# Nanobody variants against a Streptomyces DUF2829 domain-containing protein

Target, a DUF2829 domain-containing protein from Streptomyces: MQALAEQAKHREEGMLHPTVDSMDYSEALRALKSGCCITRASWLEPGKYVYWVPPSSKRTPDGEVRDFVGYAVFVRPHKGERGGAEPWLPSFDALNADDWEIVDFGT

Starting nanobody, numbered sequentially along its chain: EVQLVESGGGLVQPGRSLTLSCAASGFSVSSRPMGWYRQAPGKQRELVAAIYRDNTYYADSVKGRFTISRDNAKNSIYLQMNSLRPEDTALYYCAARRRGRNFKYYWGQGTQVTVSS

Predicted structure:
């Protein structure tokens, strides 16, 4: 009860600066699909995070407009010269993790 | 209030060793990612080493020479710096990642490490 109230309070008070941390994956995924970026405290290499690409309509090579499902993208800003970004699915370690956090790039 | 106090910097000759210490107060060093950053004149601050739970990270430039460690009883982290080189010369900062604000940190005041003959 107190933990849930604290999370709700943080989200409500911190629209500019979200402060939710120590989340499990179910909480992290809900935040991710709501438009937050997420990371793990254990991802010690700088700047790693995940963001959500929402569903959209796009043209496929056959010339037809298709409904694309949403998907997660994993970003490694320091991979190579420009950094890397790739579609991402959680590993079992990520699914079982309790160290998920919301990322705030504006602060 | 959160405070981070670094110590152990100094002037040393190339090839020698130095140990940096960071005493934390206002939080447990085990409760969030901790690390050492450094900033040389005219350069951006860069992460040198970090620790959280069973995970460590080292920048490529220091792997095999530097070791980060944590002592929960003293609420401190350390950076053992071996085989020091002139390019390790920098102001070294202890950092604690802010709770719930990834990529934001509490910073110490820094301790100077100078490696020169």
């Amino acid at each position: 009860m107190q933990a849930l109230a604290e999370q709700a309070k943080h989200r409500e008070e911190g629209m500019l600066h979200p402060t939710v941390d120590s989340m499990d994956y179910s909480e992290a995924l809900r935040a991710l699909k709501s438009g937050c970026c997420i990371t793990r405290a254990s991802w010690l290499e700088p700047g790693k995070y995940v963001y959500w690409v929402p569903p959209s309509s796009k043209r496929t090579p056959d010339g037809e407009v298709r409904d694309f499902v949403g998907y997660a993208v994993f970003v490694r800003p320091h991979k190579g010269e420009r950094g890397g970004a790739e579609p991402w699915l959680p590993s079992f370690d990520a699914l079982n993790a309790d160290d998920w956090e919301i990322v705030d790039f504006g602060t | 209030e959160v405070q981070l106090v670094e110590s152990g910097g100094g002037l040393v000759q190339p090839g020698r060793s130095l140990t940096l210490s960071c005493a934390a107060s206002g939080f447990s060093v085990s409760s969030r990612p901790m690390g050492w950053y450094r900033q040389a004149p005219g350069k951006q601050r860069e992460l040198v080493a970090a620790i959280y739970r069973d995970n460590t990270y080292y920048a490529d430039s220091v792997k095999g020479r530097f070791t980060i460690s944590r002592d929960n009883a003293k609420n401190s982290i350390y950076l053992q710096m071996n085989s020091l080189r002139p390019e390790d010369t920098a102001l070294y900062y202890c950092a604690a990642r802010r709770r719930g604000r990834n990529f934001k940190y509490y910073w110490g005041q820094g301790t100077q490490v100078t490696v020169s003959s």

All structures and effects on binding described here are computed, not measured.

## N55->Q

What does N55->Q, in the binder's CDR2, do?

It is expected to leave affinity about the same. N55 hydrogen-bonds to target S42, whereas the longer glutamine only grazes target S42 and L44, suggesting that this bond contributes little. The starting design remains the running best.

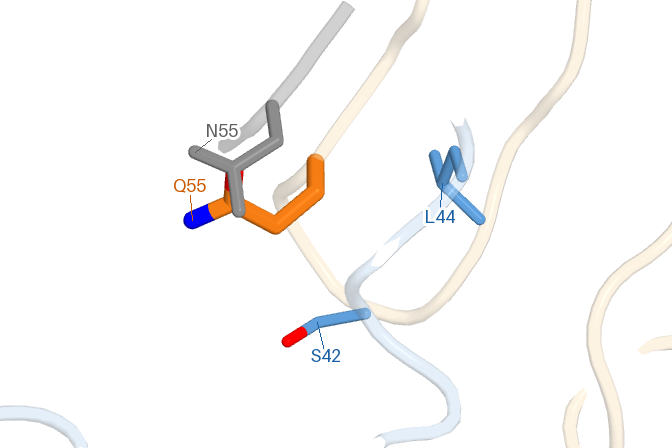
N55->Q beside target S42 and L44, with the old side chain gray, the new one orange and target residues blue. Dashes in these pictures mark polar contacts in a single prediction; the discussion ignores those that don't recur across predictions.

## R99->I

What happens when R99->I removes a charge from the binder's CDR3?

Predicted affinity hardly moves, and the swap is not kept. Arginine lies against target D21 and forms a salt bridge with it. Isoleucine still touches D21 in a shifted pose but cannot pair with its charge, so the bridge appears dispensable.

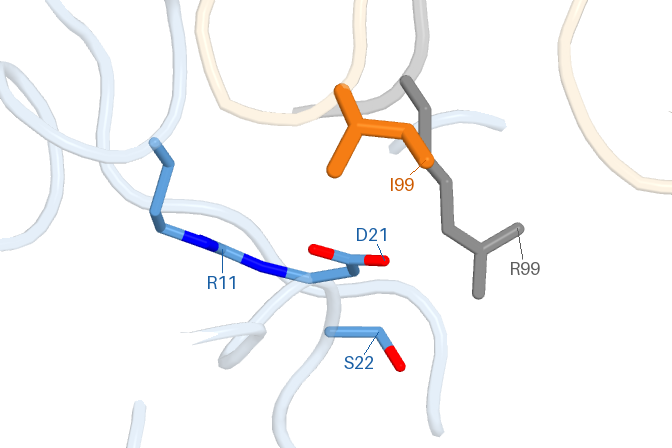
R99->I with target R11, D21 and S22.

## Y57->P

How does the binder respond to Y57->P in CDR2?

This swap is expected to reduce affinity sharply and is dropped. Y57 rests against target loop residues L44 and E45, but the proline variant cannot be placed reliably. Proline removes the aromatic ring and constrains the backbone, and either change could be responsible.

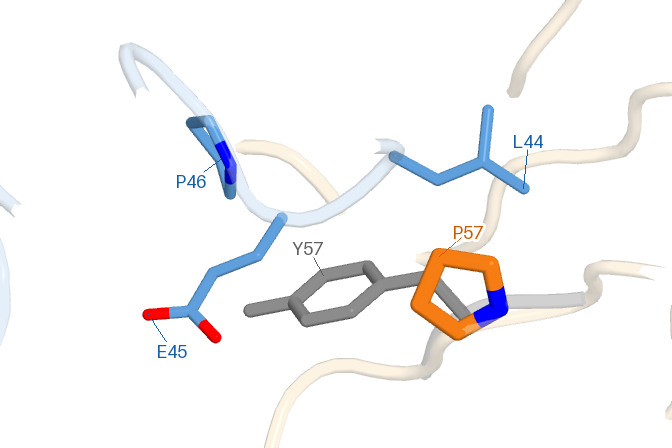
Y57->P laid onto the earlier pose, with target L44, E45 and P46.

## R97->V and N102->F

What comes of pairing R97->V with N102->F in the binder's CDR3?

A large loss of affinity is expected, so neither is kept. R97 donates a hydrogen bond to the backbone of target R40, which valine's side chain cannot do, and N102 touches target T39 and V103, where phenylalanine would need more room. With both changed and no dependable pose, their effects cannot be separated.

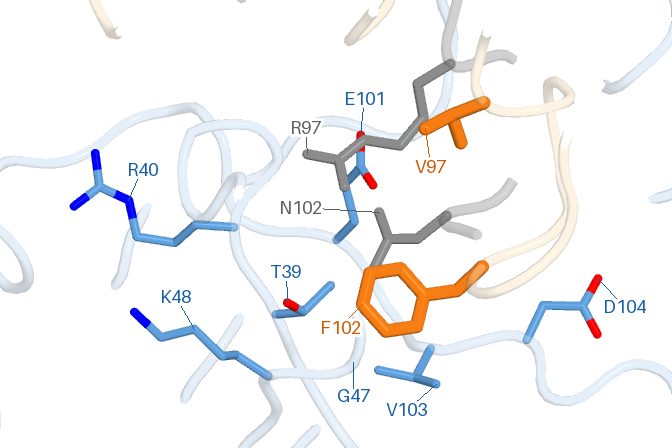
R97->V and N102->F among target residues including T39, R40 and V103.

## P33->G and N55->D

How does the binder fare with P33->G in CDR1 and N55->D in CDR2?

Together they are expected to reduce affinity, and both are discarded. Beforehand, P33 contacts target A41 and N55 bonds to target S42; afterward, the pose is uncertain. Glycine may loosen CDR1, or aspartate's charge may suit this site poorly, but neither swap is tested alone.

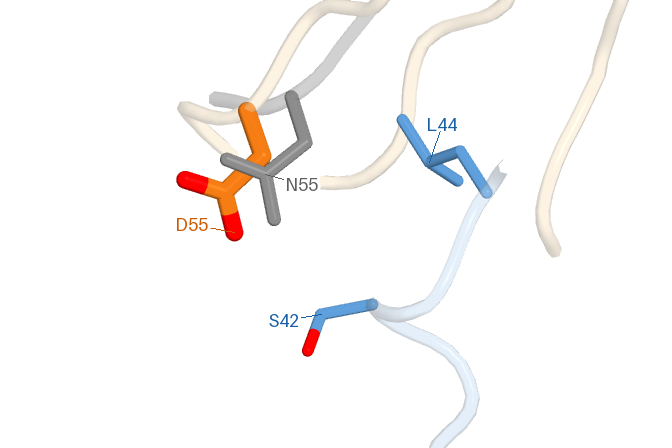
N55->D with target S42 and L44.

## P33->M

What about P33->M alone in the binder?

Predicted affinity falls steeply, so proline stays. Its compact ring sits against target A41, and a long, flexible methionine may not fit there. That remains an inference, since the variant has no trustworthy placement.

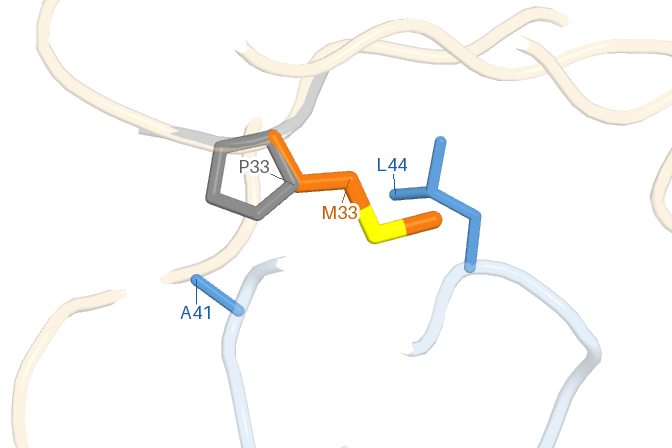
P33->M laid onto the earlier pose, with target A41 and L44.

## R53->K

Does R53->K in the binder's CDR2 make a difference?

Little change in affinity is expected, and R53 stays. Its salt bridge with target D98 dwindles to a faint contact with lysine, and the bond from binder N55 to target S42 also disappears. The contacts do not explain why these losses cost so little.

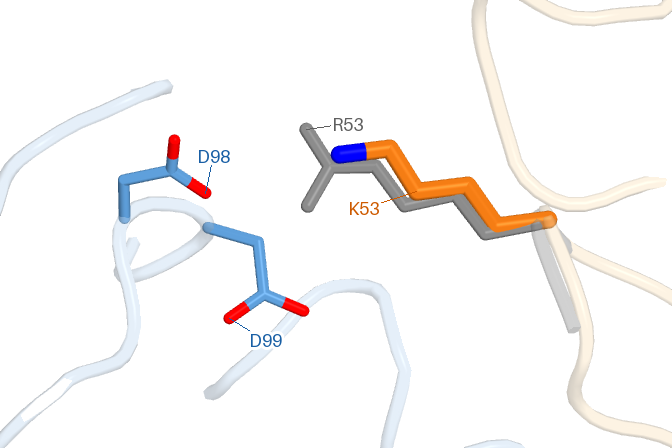
R53->K with target D98 and D99.

## Y57->K and F103->D

What if Y57->K and F103->D replace two binder aromatics with charges?

Affinity is predicted to hold roughly level, and the running best is unchanged. K57 keeps tyrosine's contacts with target L44 and E45. Binder F103 lies against target G47, Y49, V103 and F105, whereas D103 merely brushes G47.

The pose shifts, separating binder L47 from target P46 and breaking binder N55's bond to target S42. New contacts may compensate: binder Y52 meets target D99, while binder R97 and G100 hydrogen-bond to the target backbone at W43 and D104, respectively.

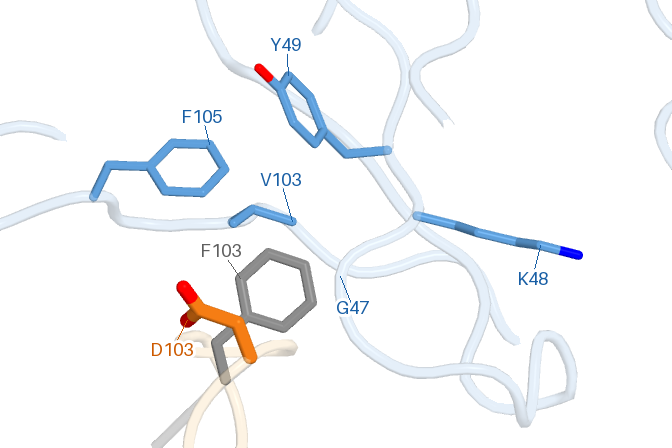
F103->D with target G47, K48, Y49, V103 and F105.

## N102->L

Where does N102->L in CDR3 leave the binder?

The swap is expected to enhance affinity, and this variant becomes the running best. Leucine keeps asparagine's contacts with target T39 and V103 and adds G47, Y49 and F105. A nonpolar side chain plausibly suits this largely hydrophobic patch better than an amide.

As the pose shifts, binder F103 leaves target V103 and F105, and binder N55 loses its bond to target S42. Hydrogen bonds form from binder R97 to the backbone of target W43, and from the backbone of binder G100 to target E101 and D104, which may also help.

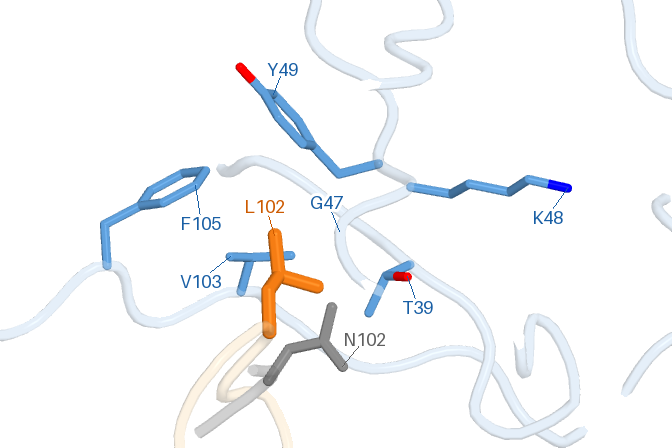
N102->L with target T39, G47, Y49, V103 and F105, the old binder laid onto the new pose.

## F103->E

With L102 in place, what does the neighboring binder swap F103->E do?

Enhanced affinity is expected, making this the running best. F103 now touches target P46 and G47; glutamate keeps both contacts and reaches target H78 with a hydrogen bond, although binder R99 loses its packing against target D21. With leucine covering the hydrophobic patch, position 103 seems free to take a polar partner.

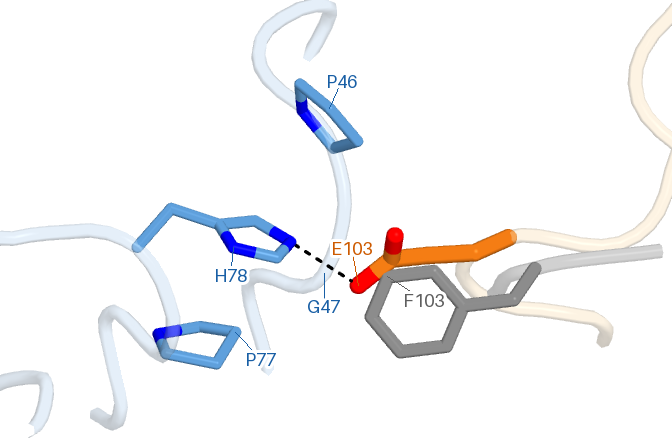
F103->E with target P46, G47, P77 and H78.

## L102->W

How does a larger binder side chain, L102->W, compare?

It is expected to reduce affinity greatly, so leucine stays. Tryptophan retains target G47, Y49, V103 and F105, trades T39 for K48, and adds a backbone hydrogen bond with target D104. Binder P33 also gains target L44.

However, binder G100 and R101 lose their hydrogen bonds to target E101 and G106, respectively, and binder E103 leaves target P46. The bulky ring probably disturbs the fit of the surrounding loop.

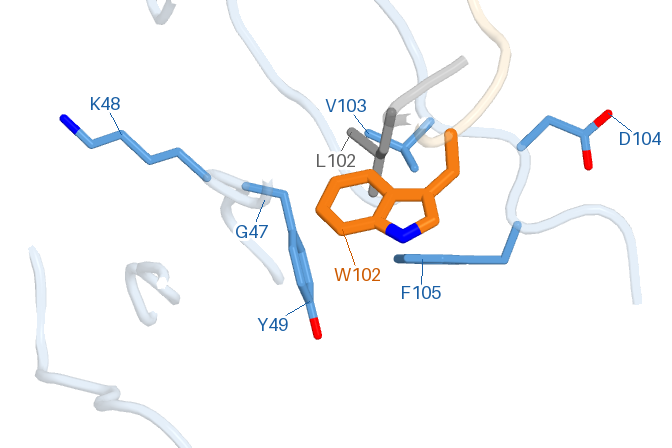
L102->W with target G47, K48, Y49, V103, D104 and F105, the old binder laid onto the new pose.

## R32->Y

What follows from R32->Y in the binder's CDR1?

No clear change in affinity is predicted, and the swap is left out. R32 has no consistent target partner at this stage. Tyrosine reaches target P18, and binder R99 picks up target E101, but these additions apparently count for little.

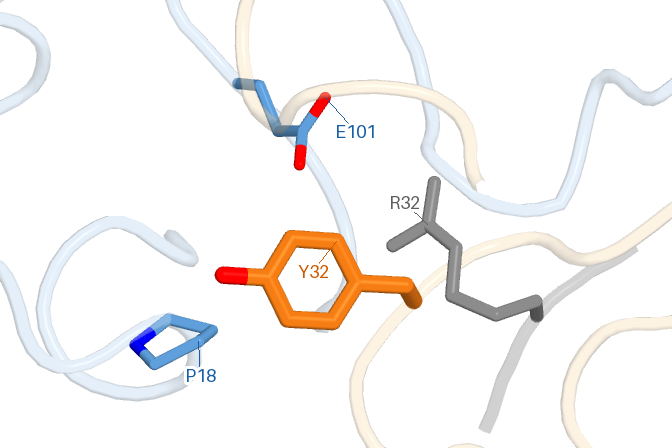
R32->Y with target P18 and E101.

## N55->S

Does shortening a binder side chain with N55->S matter?

Expected affinity is much the same, and the running best stands. Asparagine by now only skims target S42 and L44, and serine does likewise, so there seems little to gain or lose.

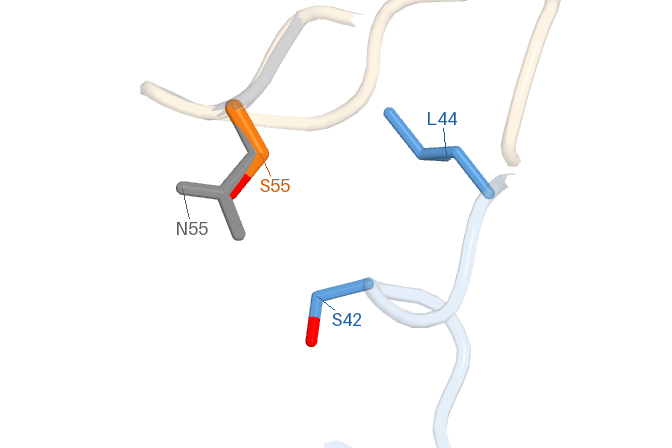
N55->S with target S42 and L44, the old binder laid onto the new pose.

## N55->R and Y106->L

What results from N55->R in the binder's CDR2 together with Y106->L in CDR3?

The pair is expected to enhance affinity, and both enter the running best. Where asparagine made only glancing contact, R55 settles against target S42 and forms a salt bridge with target D93, despite the nearby positive charge of target R40. Y106 has no stable target contact, and L106 just grazes target L16. Binder R99 also gains target E101. The salt bridge is a plausible explanation, but no variant isolates either swap.

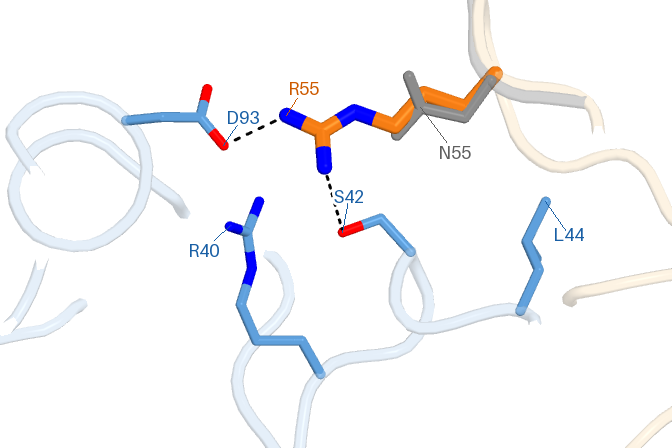
N55->R with target R40, S42, L44 and D93, the old binder laid onto the new pose.

## Y52->K and R99->S

How do the binder swaps Y52->K in CDR2 and R99->S in CDR3 play out?

Affinity is expected to drop severely, and neither is retained. Y52 contacts target A41, S42 and D99. R99 stretches across target M15, V20, D21 and E101, with a backbone hydrogen bond to M15. The variant yields no reliable pose; lost packing at either position could be the cause.

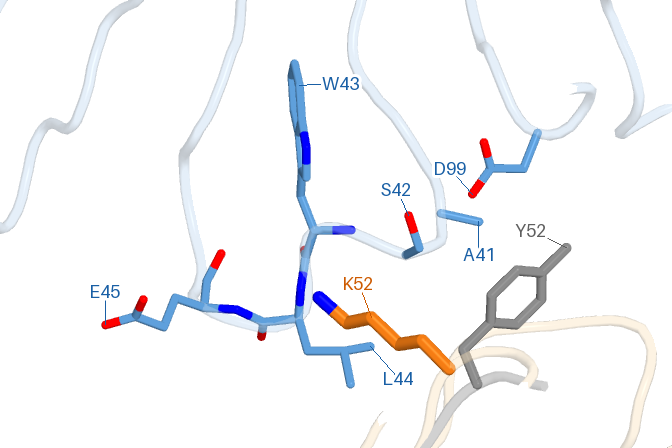
Y52->K laid onto the earlier pose, with target residues including A41, S42 and D99.

## Y57->F

What is the effect of removing a binder hydroxyl with Y57->F?

The predicted effect on affinity is negligible, and tyrosine stays. Phenylalanine lies against target L44 and E45 as tyrosine does, so the hydroxyl appears unnecessary.

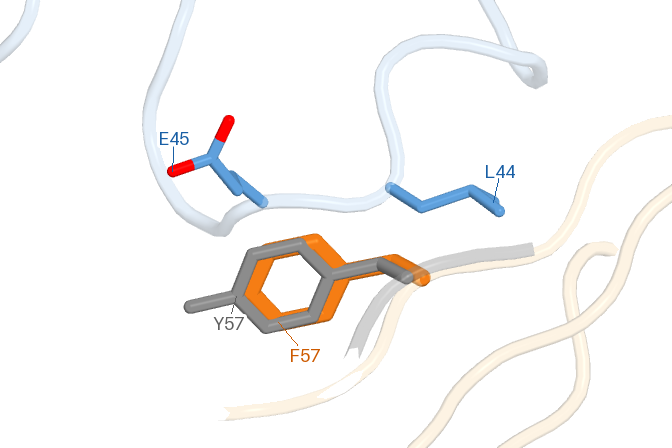
Y57->F with target L44 and E45.

## P33->F

What does P33->F bring to the binder's CDR1?

It is expected to reduce affinity drastically and is rejected. Proline's contact with target A41 gives way to an uncertain pose. As with methionine, the larger side chain may crowd the site, or the loop may need proline's rigidity.

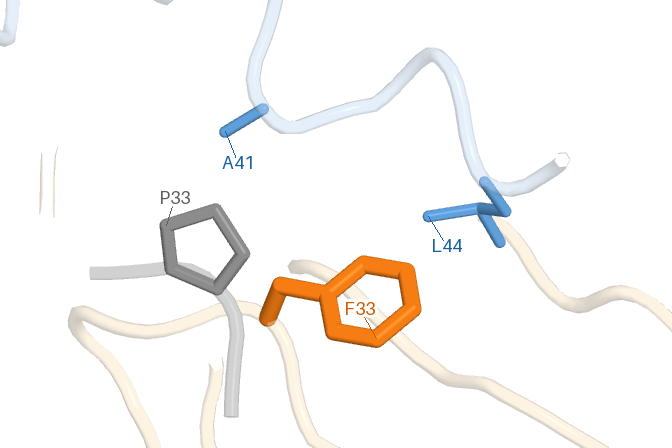
P33->F with target A41 and L44.

## The overall best and what this target wants

The overall best carries N55->R, N102->L, F103->E and Y106->L, which together are expected to enhance affinity greatly over the start. Its interface is modelled with confidence.

Final nanobody: EVQLVESGGGLVQPGRSLTLSCAASGFSVSSRPMGWYRQAPGKQRELVAAIYRDRTYYADSVKGRFTISRDNAKNSIYLQMNSLRPEDTALYYCAARRRGRLEKYLWGQGTQVTVSS

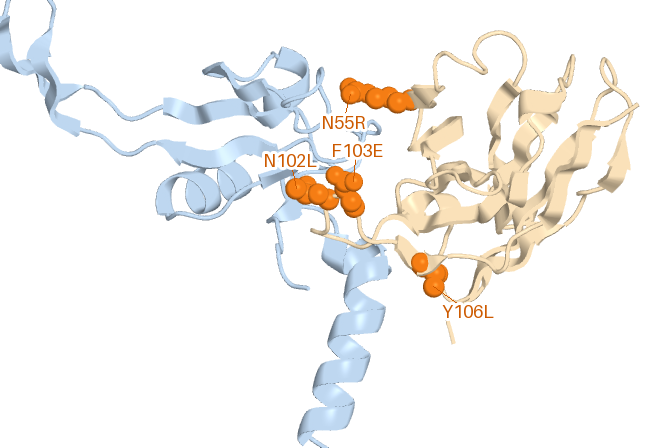
The final complex, with the target pale blue, the binder pale orange and side chains that differ from the start as orange spheres.

The predictions favor a medium-sized hydrophobic residue, leucine, at binder position 102, against target T39, G47, Y49, V103 and F105. Beside it they favor glutamate at 103, reaching target H78. Binder R97, G100 and R101 support this loop through hydrogen bonds to the target backbone.

Elsewhere, the favored binder has compact P33 and aromatic Y52 against target A41, and positive side chains at 53 and 55 facing target D98 and D93, although R55 is tested only alongside L106. Position 57 accepts tyrosine or phenylalanine, and lysine in one paired variant.

The predictions argue against methionine or phenylalanine at binder position 33, proline at 57 and tryptophan at 102. They also disfavor R97->V with N102->F, P33->G with N55->D, and Y52->K with R99->S, without showing which member of each pair is responsible.